Scientist: The target is a BrnT family toxin from Betaproteobacteria, possibly a single domain of it: MSSLFDFGWDEHKARTNLSKHGVSFQLATSVFRDSLSMTIFDDKHSEHETRWVTLGRAENGQLLVVVHTTEEISATELHIRIISARRADRDEARNYEEVPR

The starting nanobody, numbered sequentially along its chain, is: QVQLQESGGGLVQAGGSLRLSCAASEHVSGIATLGWFRQAPGKEREFVAAIINVDGSTYYADSVKGRFTISRDNAKRTQYLQMSSLKPEDTAVYYCAATRNVHRPISSEYYQYWGQGTQVTVSS

Structure prediction before any mutation:
């Protein structure tokens, strides 16, 4: 992969997310290297900024749901701000498994 | 199995126009980005155009900007590439593609569904 990702987040949100969901934002960044990931528009939370929900496999093998924004910095660099991350539920895991290889 | 099928390729004179179509055999839940790529003989596959379904944002390779237009008709599960002012260097096999993510619309590795390709040949 020749593209670069630049990650950011609010440190208070990261601590709260880890306490609540057991998922670090650092681990969540690895989801974006999963080419089989799935992204949808977060219609309920995009009133003031565009938010996305990405379902992907983290480097430790967990399937995660990550809420984030994206901003194109350059032709080869994308900035991603992570807002929350949690483990996928059974229905979400089923949706992920439908992606062809 | 979902299959993408291109049509509309062929032989055209320089300066001419073609419209490529790509149809999906069935609905695929969660398709977020539609794209076109091309590969000329002896070259690597390169990005041509992409469109993000939810907001209609488009991306174009510099070599085609202003000459090519990507669009879609979601009711028909079809995407299109309108090509105008064609040049011999546009000669290639054109592939339609789709992905369930929005991360890198210009990177072929992030596309999960691919067509078989349609030949476009531009003569001088």
């Amino acid at each position: 992969m020749s593209s670069l990702f630049d990650f950011g987040w609010d440190e208070h949100k990261a601590r709260t997310n880890l306490s609540k969901h057991g998922v670090s934002f650092q681990l969540a960044t690895s989801v974006f290297r999963d080419s089989l990931s799935m992204t949808i528009f977060d219609d309920k939370h995009s009133e003031h900024e565009t938010r996305w929900v990405t379902l992907g496999r983290a480097e430790n093998g967990q399937l995660l749901v990550v809420v984030h924004t994206t901003e194109e910095i350059s032709a080869t660099e994308l900035h991603i701000r992570i807002i929350s991350a949690r483990r996928a539920d059974r229905d979400e895991a089923r949706n992920y498994e439908e992606v062809p290889r | 199995q979902v299959q993408l099928q291109e049509s509309g390729g062929g032989l055209v004179q320089a300066g001419g126009s073609l419209r490529l179509s790509c149809a999906a055999s069935e609905h695929v839940s969660g398709i977020a980005t539609l794209g076109w790529f091309r590969q000329a003989p002896g070259k690597e596959r390169e990005f041509v155009a992409a469109i993000i379904n939810v907001d209609g944002s488009t991306y174009y390779a510099d070599s085609v900007k202003g000459r090519f237009t990507i669009s879609r008709d979601n009711a028909k599960r079809t995407q299109y590439l309108q090509m105008s002012s064609l040049k011999p260097e546009d000669t290639a096999v054109y592939y339609c593609a789709a992905t369930r993510n929005v991360h890198r619309p210009i990177s072929s590795e992030y596309y999960q569904y691919w067509g078989q390709g349609t030949q476009v040949t531009v003569s001088s």

Colleague: All structures and binding effects here are predictions from computer models, not measurements.

Scientist: Is Y110N, in the binder's CDR3, likely to reinforce the interaction?

Colleague: No, it likely undermines it severely. Tyr110 hydrogen-bonds to the backbone of target Phe32 and rests against target Ser35, whereas the mutant has no reliable modelled pose. Asparagine is much shorter, and this parent sequence may depend on tyrosine's reach.

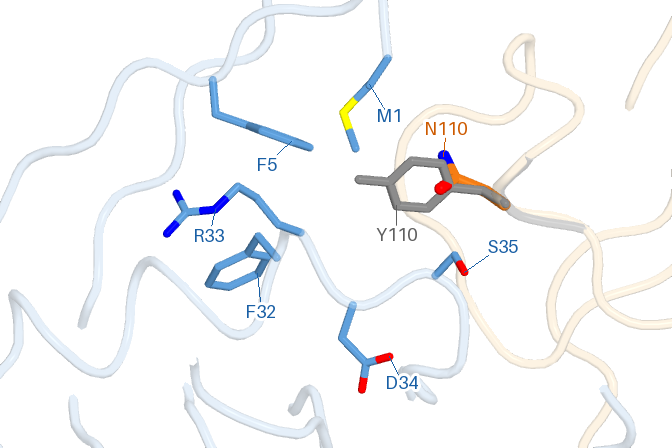
Y110N overlaid on the parent pose near target Phe32 and Ser35, with old side chains gray, new ones orange and target residues blue. In every panel, a dashed line is a polar contact in that particular model; the discussion ignores those that don't recur across predictions.

Scientist: How would you classify I106P, Y110K, Q112L and Y113D together, all in CDR3?

Colleague: Predicted binding is greatly decreased. In the parent sequence, Ile106 grazes target Ala75, Tyr110 holds the Phe32 backbone, Gln112 hydrogen-bonds to the backbone of target Ser35 and Ser37, and Tyr113 lies against target Pro100. The mutant finds no convincing placement. Trading two aromatic rings for charges may be costly, but no single mutation can be blamed.

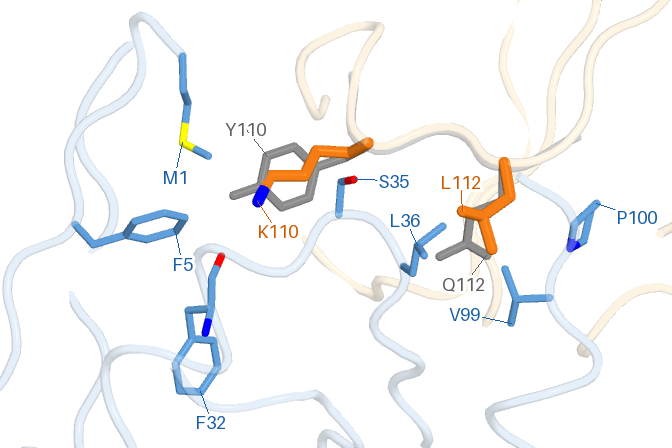
Y110K and Q112L overlaid on the parent pose near target Phe32, Ser35 and Val99.

Scientist: Tell me whether H103D, also in CDR3, affects binding.

Colleague: It seems to: predicted binding weakens sharply. His103 sits against target Phe5, Phe32 and Thr54 and hydrogen-bonds to Ser37. With aspartate, the complex cannot be modelled confidently. A small, charged group is probably a poor match for this largely aromatic pocket.

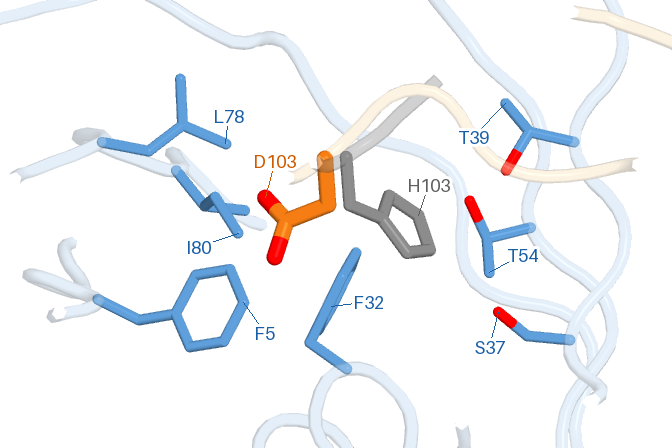
H103D overlaid on the parent pose among target Phe5, Phe32, Ser37 and Thr54.

Scientist: Would A32Q in CDR1, with V102I, I106D and Q112L in CDR3, reinforce the interaction?

Colleague: Yes, it is likely reinforced, and this becomes the parent sequence. Gln32 hydrogen-bonds to the backbone of target Thr39, which alanine only brushed. Ile102 keeps valine's packing against target Thr39 and Trp52, and Asp106 gains a hydrogen bond to target Ser3. Leu112 gives up glutamine's hydrogen bonds, but binder Arg100 and Asn101 add bonds to the backbone of target Leu36 and Ser35, respectively. The new polar contacts may outweigh the loss, though the credit is shared.

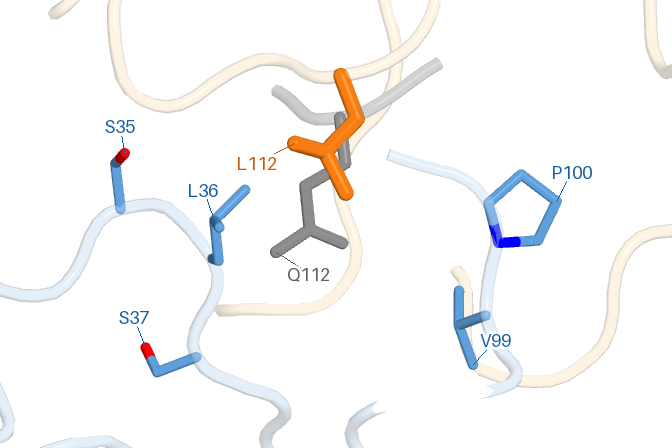
Q112L beside target Ser35, Leu36, Ser37 and Val99.

Scientist: Does D55T in CDR2 increase binding, decrease it or leave it unchanged?

Colleague: Predicted binding is increased, so Thr55 is carried forward. Asp55 hardly meets target Trp52, while threonine packs against it. An uncharged side chain with a methyl group plausibly suits the indole ring better, even though binder Arg104 loses contact with target Ser3.

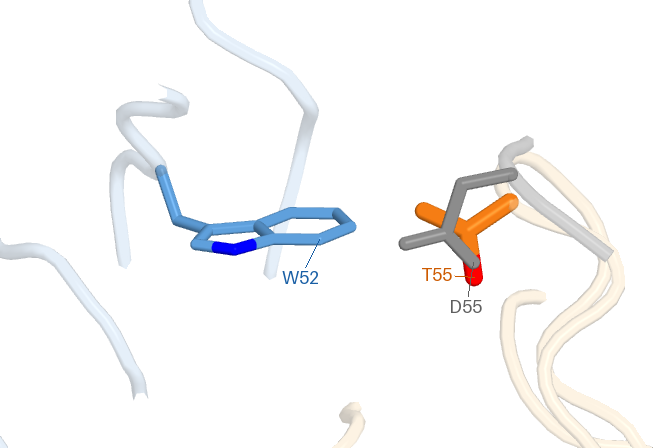
D55T next to target Trp52.

Scientist: Do Q32N, Y59E and R100Q, one in each CDR, affect binding?

Colleague: They seem to: modelled binding weakens greatly, with no dependable pose. In the parent sequence, Gln32 and Arg100 both bond to the backbone of target Thr39, and Tyr59 packs against and hydrogen-bonds to target Glu72. Asparagine may fall short of Thr39, and glutamate could repel Glu72, but these effects aren't separated.

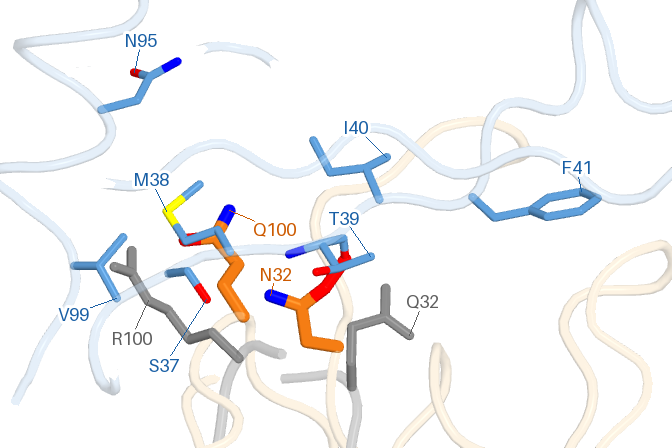
R100Q and Q32N around target Met38, Thr39 and Val99.

Scientist: Is the interaction likely to be reinforced by S57G in CDR2, plus I102D and Y113K?

Colleague: No, it is likely much weaker, and no clear binding arrangement emerges. Ser57 has no lasting target contact, and Tyr113 only skims target Val99 and Pro100. Ile102 packs against target Thr39 and Trp52, so putting a charge there is my main suspect, although it isn't tested alone.

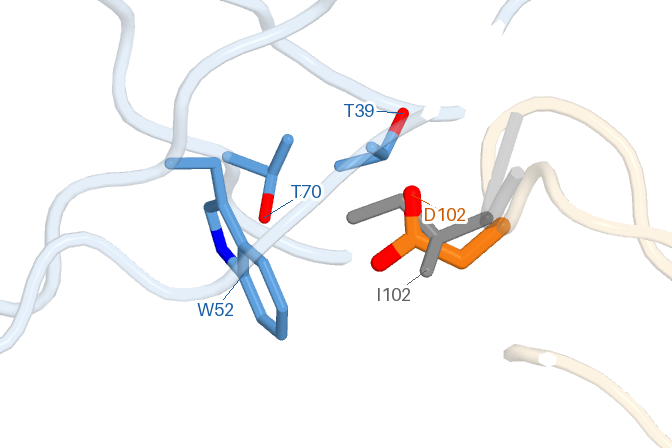
I102D overlaid on the parent pose near target Thr39 and Trp52.

Scientist: Classify I52L and T55I in CDR2, combined with E109L and L112T in CDR3.

Colleague: Expected binding is strongly decreased, and the pose becomes uncertain. Thr55 is the only firm contact changed, against target Trp52. Binder Ile52 just grazes that ring, and Glu109 and Leu112 lightly touch the target loop around Ser35. These contacts don't explain so large a drop.

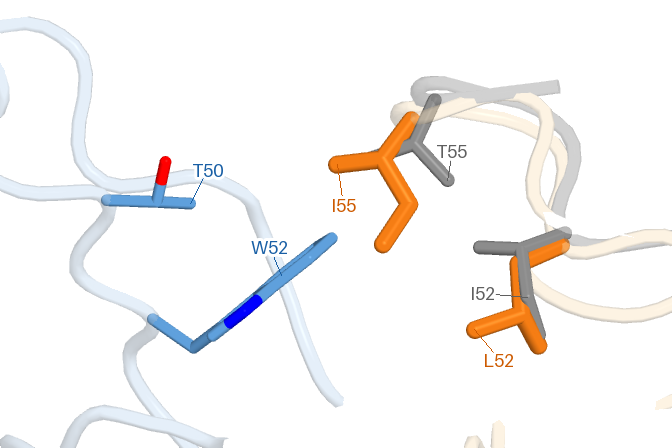
T55I and I52L overlaid on the parent pose near target Thr50 and Trp52.

Scientist: Does R100H on its own affect binding?

Colleague: It doesn't appear to: the prediction is about the same, and the parent sequence stays. Histidine loses arginine's hydrogen bond to the backbone of target Leu36, but keeps the packing on Met38 and Val99 and the backbone-to-backbone bond with Thr39. Binder Leu112 also settles against Leu36. Arginine's charge therefore looks dispensable here.

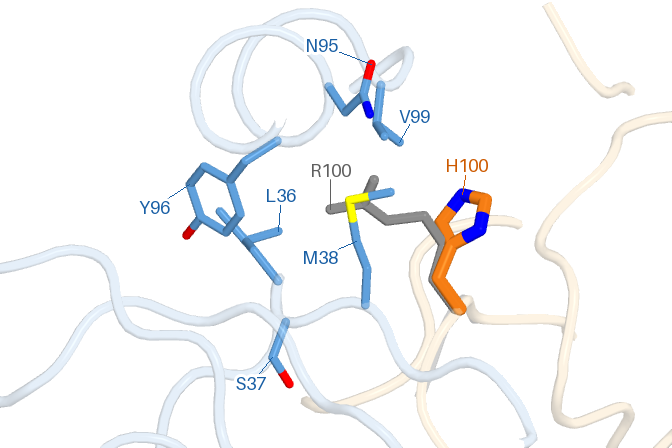
R100H near target Leu36, Met38 and Val99.

Scientist: Is Y110E likely to strengthen the interaction?

Colleague: No, it is predicted to undermine it badly. Tyr110 bonds to the backbone of target Phe32 and packs against Arg33 and Ser35, while glutamate only brushes Phe32 and Ser35. Binder Asn101 also loses its bonds to the backbone of target Ser35 and Ser37, suggesting that the disturbance spreads along CDR3.

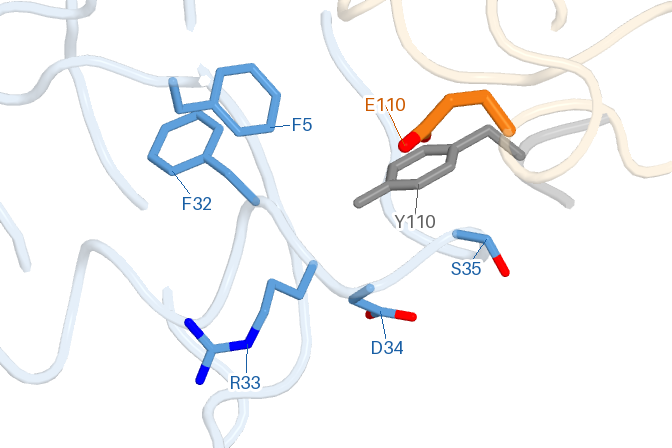
Y110E beside target Phe32, Arg33 and Ser35.

Scientist: Where do you place Y59W, R100K, H103F and Y110I together?

Colleague: Predicted binding is greatly decreased, with no trustworthy pose. The mutations replace Tyr59 at target Glu72, Arg100 at Met38, His103 in the Phe5 and Phe32 pocket, and Tyr110 at the Phe32 backbone, where an isoleucine side chain cannot hydrogen-bond. With so many contacts altered at once, this says little about any one mutation.

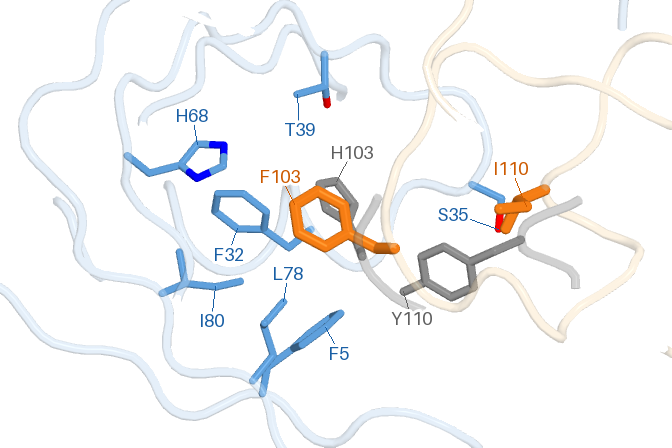
H103F and Y110I near target Phe5, Phe32, Ser35 and His68.

Scientist: Tell me whether Y59Q, R100K, I102Y and H103R affect binding.

Colleague: They seem to: computed binding weakens drastically, and the binder has no settled position. The contacts at target Glu72 and Met38 are again at stake. Tyrosine may also crowd the space Ile102 fills beside target Trp52, and arginine would bring a charge into His103's aromatic pocket. Any of these could contribute.

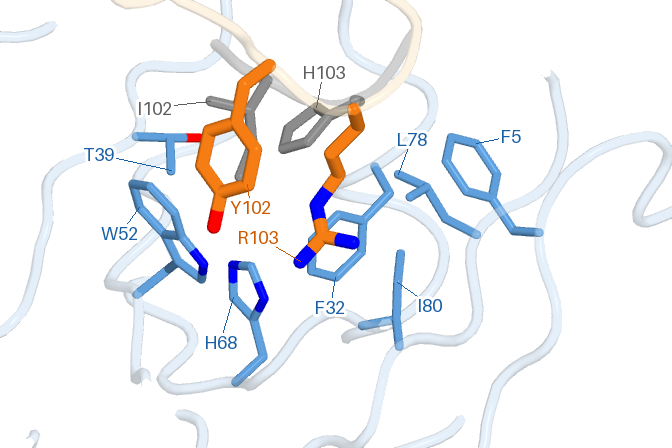
H103R and I102Y overlaid on the parent pose near target Phe5, Phe32, Thr39 and Trp52.

Scientist: Would Q32E, D106T, Y110G and L112F reinforce the interaction?

Colleague: No, they likely undermine it severely. There are gains: Thr106, replacing an aspartate that now lacks a steady partner, reaches target Met1, Ser3 and Ala75, and Phe112 packs against target Leu36 and Arg101. But Glu32 loses glutamine's bond to the Thr39 backbone, Gly110 keeps none of tyrosine's contacts, and binder Asn101 releases target Ser35. The peripheral gains apparently cannot cover those losses.

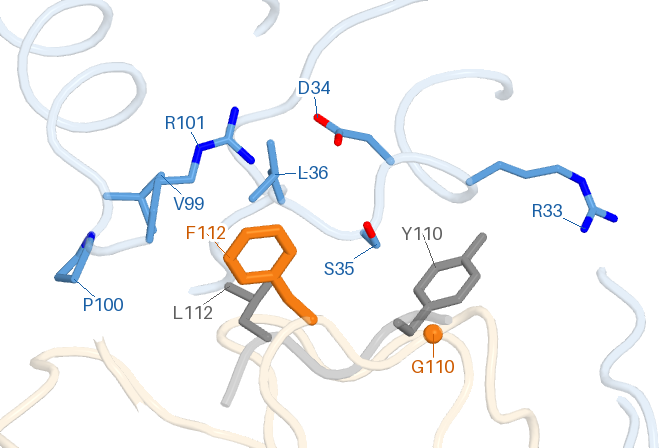
L112F and Y110G near target Arg33, Ser35, Leu36 and Arg101.

Scientist: Classify the effect of S57R, R100H and H103F.

Colleague: Predicted binding is increased, making this the parent sequence. Arg57 forms a salt bridge with target Glu72, where serine had no stable partner. Phe103 gives up histidine's bond to target Ser37, but keeps Phe5, Phe32 and Thr54 and adds His68. His100 retains Met38 and the Thr39 backbone bond. Since R100H alone was neutral, the gain probably comes from the salt bridge, the more hydrophobic ring, or both.

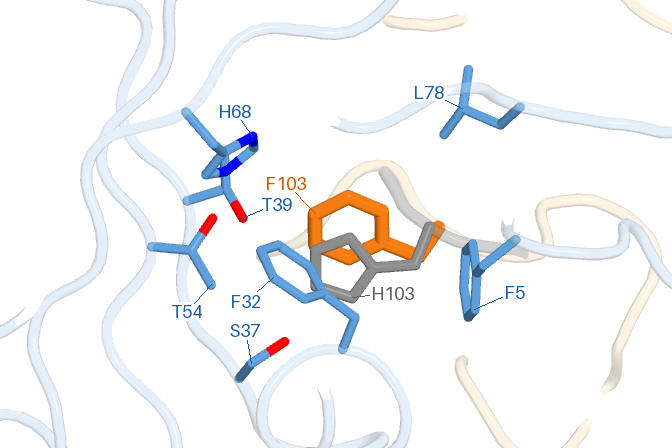
H103F among target Phe5, Phe32, Thr54 and His68.

Scientist: Does V54A in CDR2, with R104L, P105L and Y110N, affect binding?

Colleague: It seems to: predicted binding improves, and all four are carried forward. Ala54 keeps valine's contacts with target Phe41 and Trp52, and binder Thr55 now reaches Phe41 too. Leu104 keeps target Phe5 and adds Arg33, where arginine would face a like charge. Leu105, like proline, only grazes target Ser3. Asn110 retains just Ser35, while binder Asn101 switches a backbone partner from target Ser35 to Asp34. Y110N alone was very damaging earlier, so its cost evidently depends on the surrounding sequence.

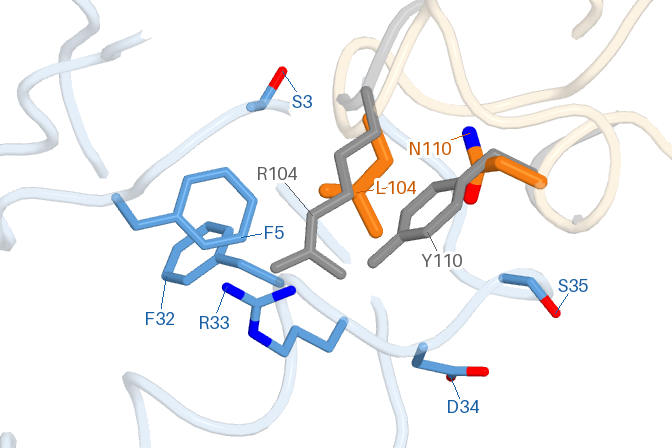
R104L and Y110N near target Phe5, Phe32, Arg33 and Ser35.

Scientist: Is F103G likely to reinforce the interaction?

Colleague: No, it likely undermines it, so Phe103 stays. In this parent sequence the ring packs against target Phe5, Phe32, His68, Leu78 and Ile80, whereas glycine scarcely reaches Phe5. Binder Phe47 and Asp106 also lose target Met1. Small gains elsewhere apparently don't make up for an empty pocket.

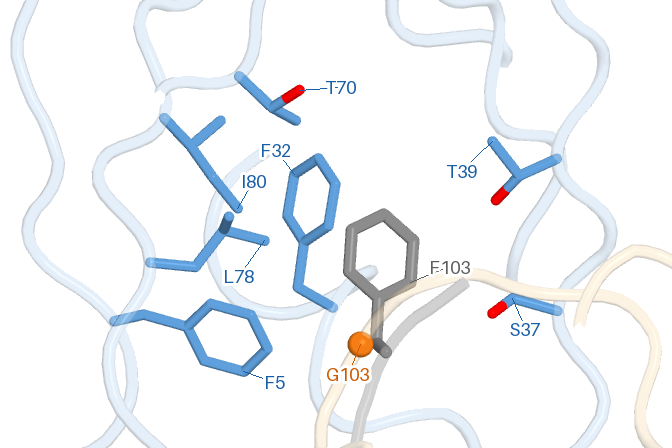
F103G amid target Phe5, Phe32, Leu78 and Ile80.

Scientist: Which design is best overall?

Colleague: The one that adds V54A, R104L, P105L and Y110N to the earlier retained mutations. It is predicted to bind far better than the start, with a confidently modelled interface: QVQLQESGGGLVQAGGSLRLSCAASEHVSGIQTLGWFRQAPGKEREFVAAIINATGRTYYADSVKGRFTISRDNAKRTQYLQMSSLKPEDTAVYYCAATHNIFLLDSSENYLYWGQGTQVTVSS

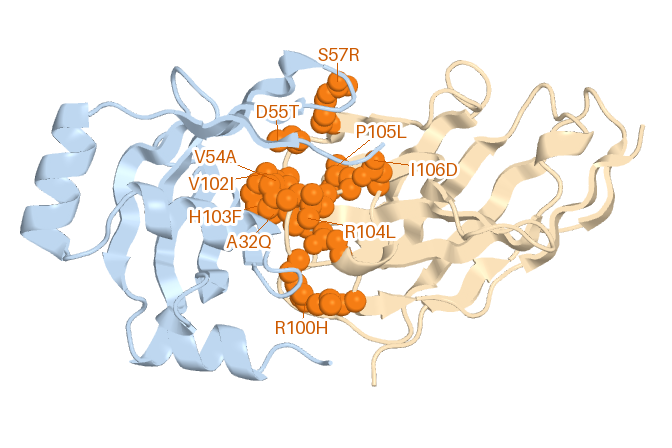
The final complex, with the target pale blue, the binder pale orange and side chains that differ from the start as orange spheres.

Scientist: So what does this target want from a binder?

Colleague: The predictions favor an interface centred on CDR3. Binder position 103 suits an aromatic ring in the pocket of target Phe5, Phe32, His68, Leu78 and Ile80, with leucine at 104 alongside. Position 100 takes histidine or arginine, packing on target Met38 and pairing backbones with Thr39, while Asn101 and CDR1's Gln32 hydrogen-bond to the target backbone nearby.

Around target Trp52 and Phe41, they favor modest, uncharged side chains: isoleucine or valine at 102, alanine or valine at 54 and threonine at 55. Target Glu72 is well matched by Arg57 and Tyr59.

They disfavor aspartate or glycine at 103 and glutamate at 110, and less certainly a charge at 102 or an acid at 59. Replacing Tyr110 is risky: asparagine is tolerated there only alongside other mutations.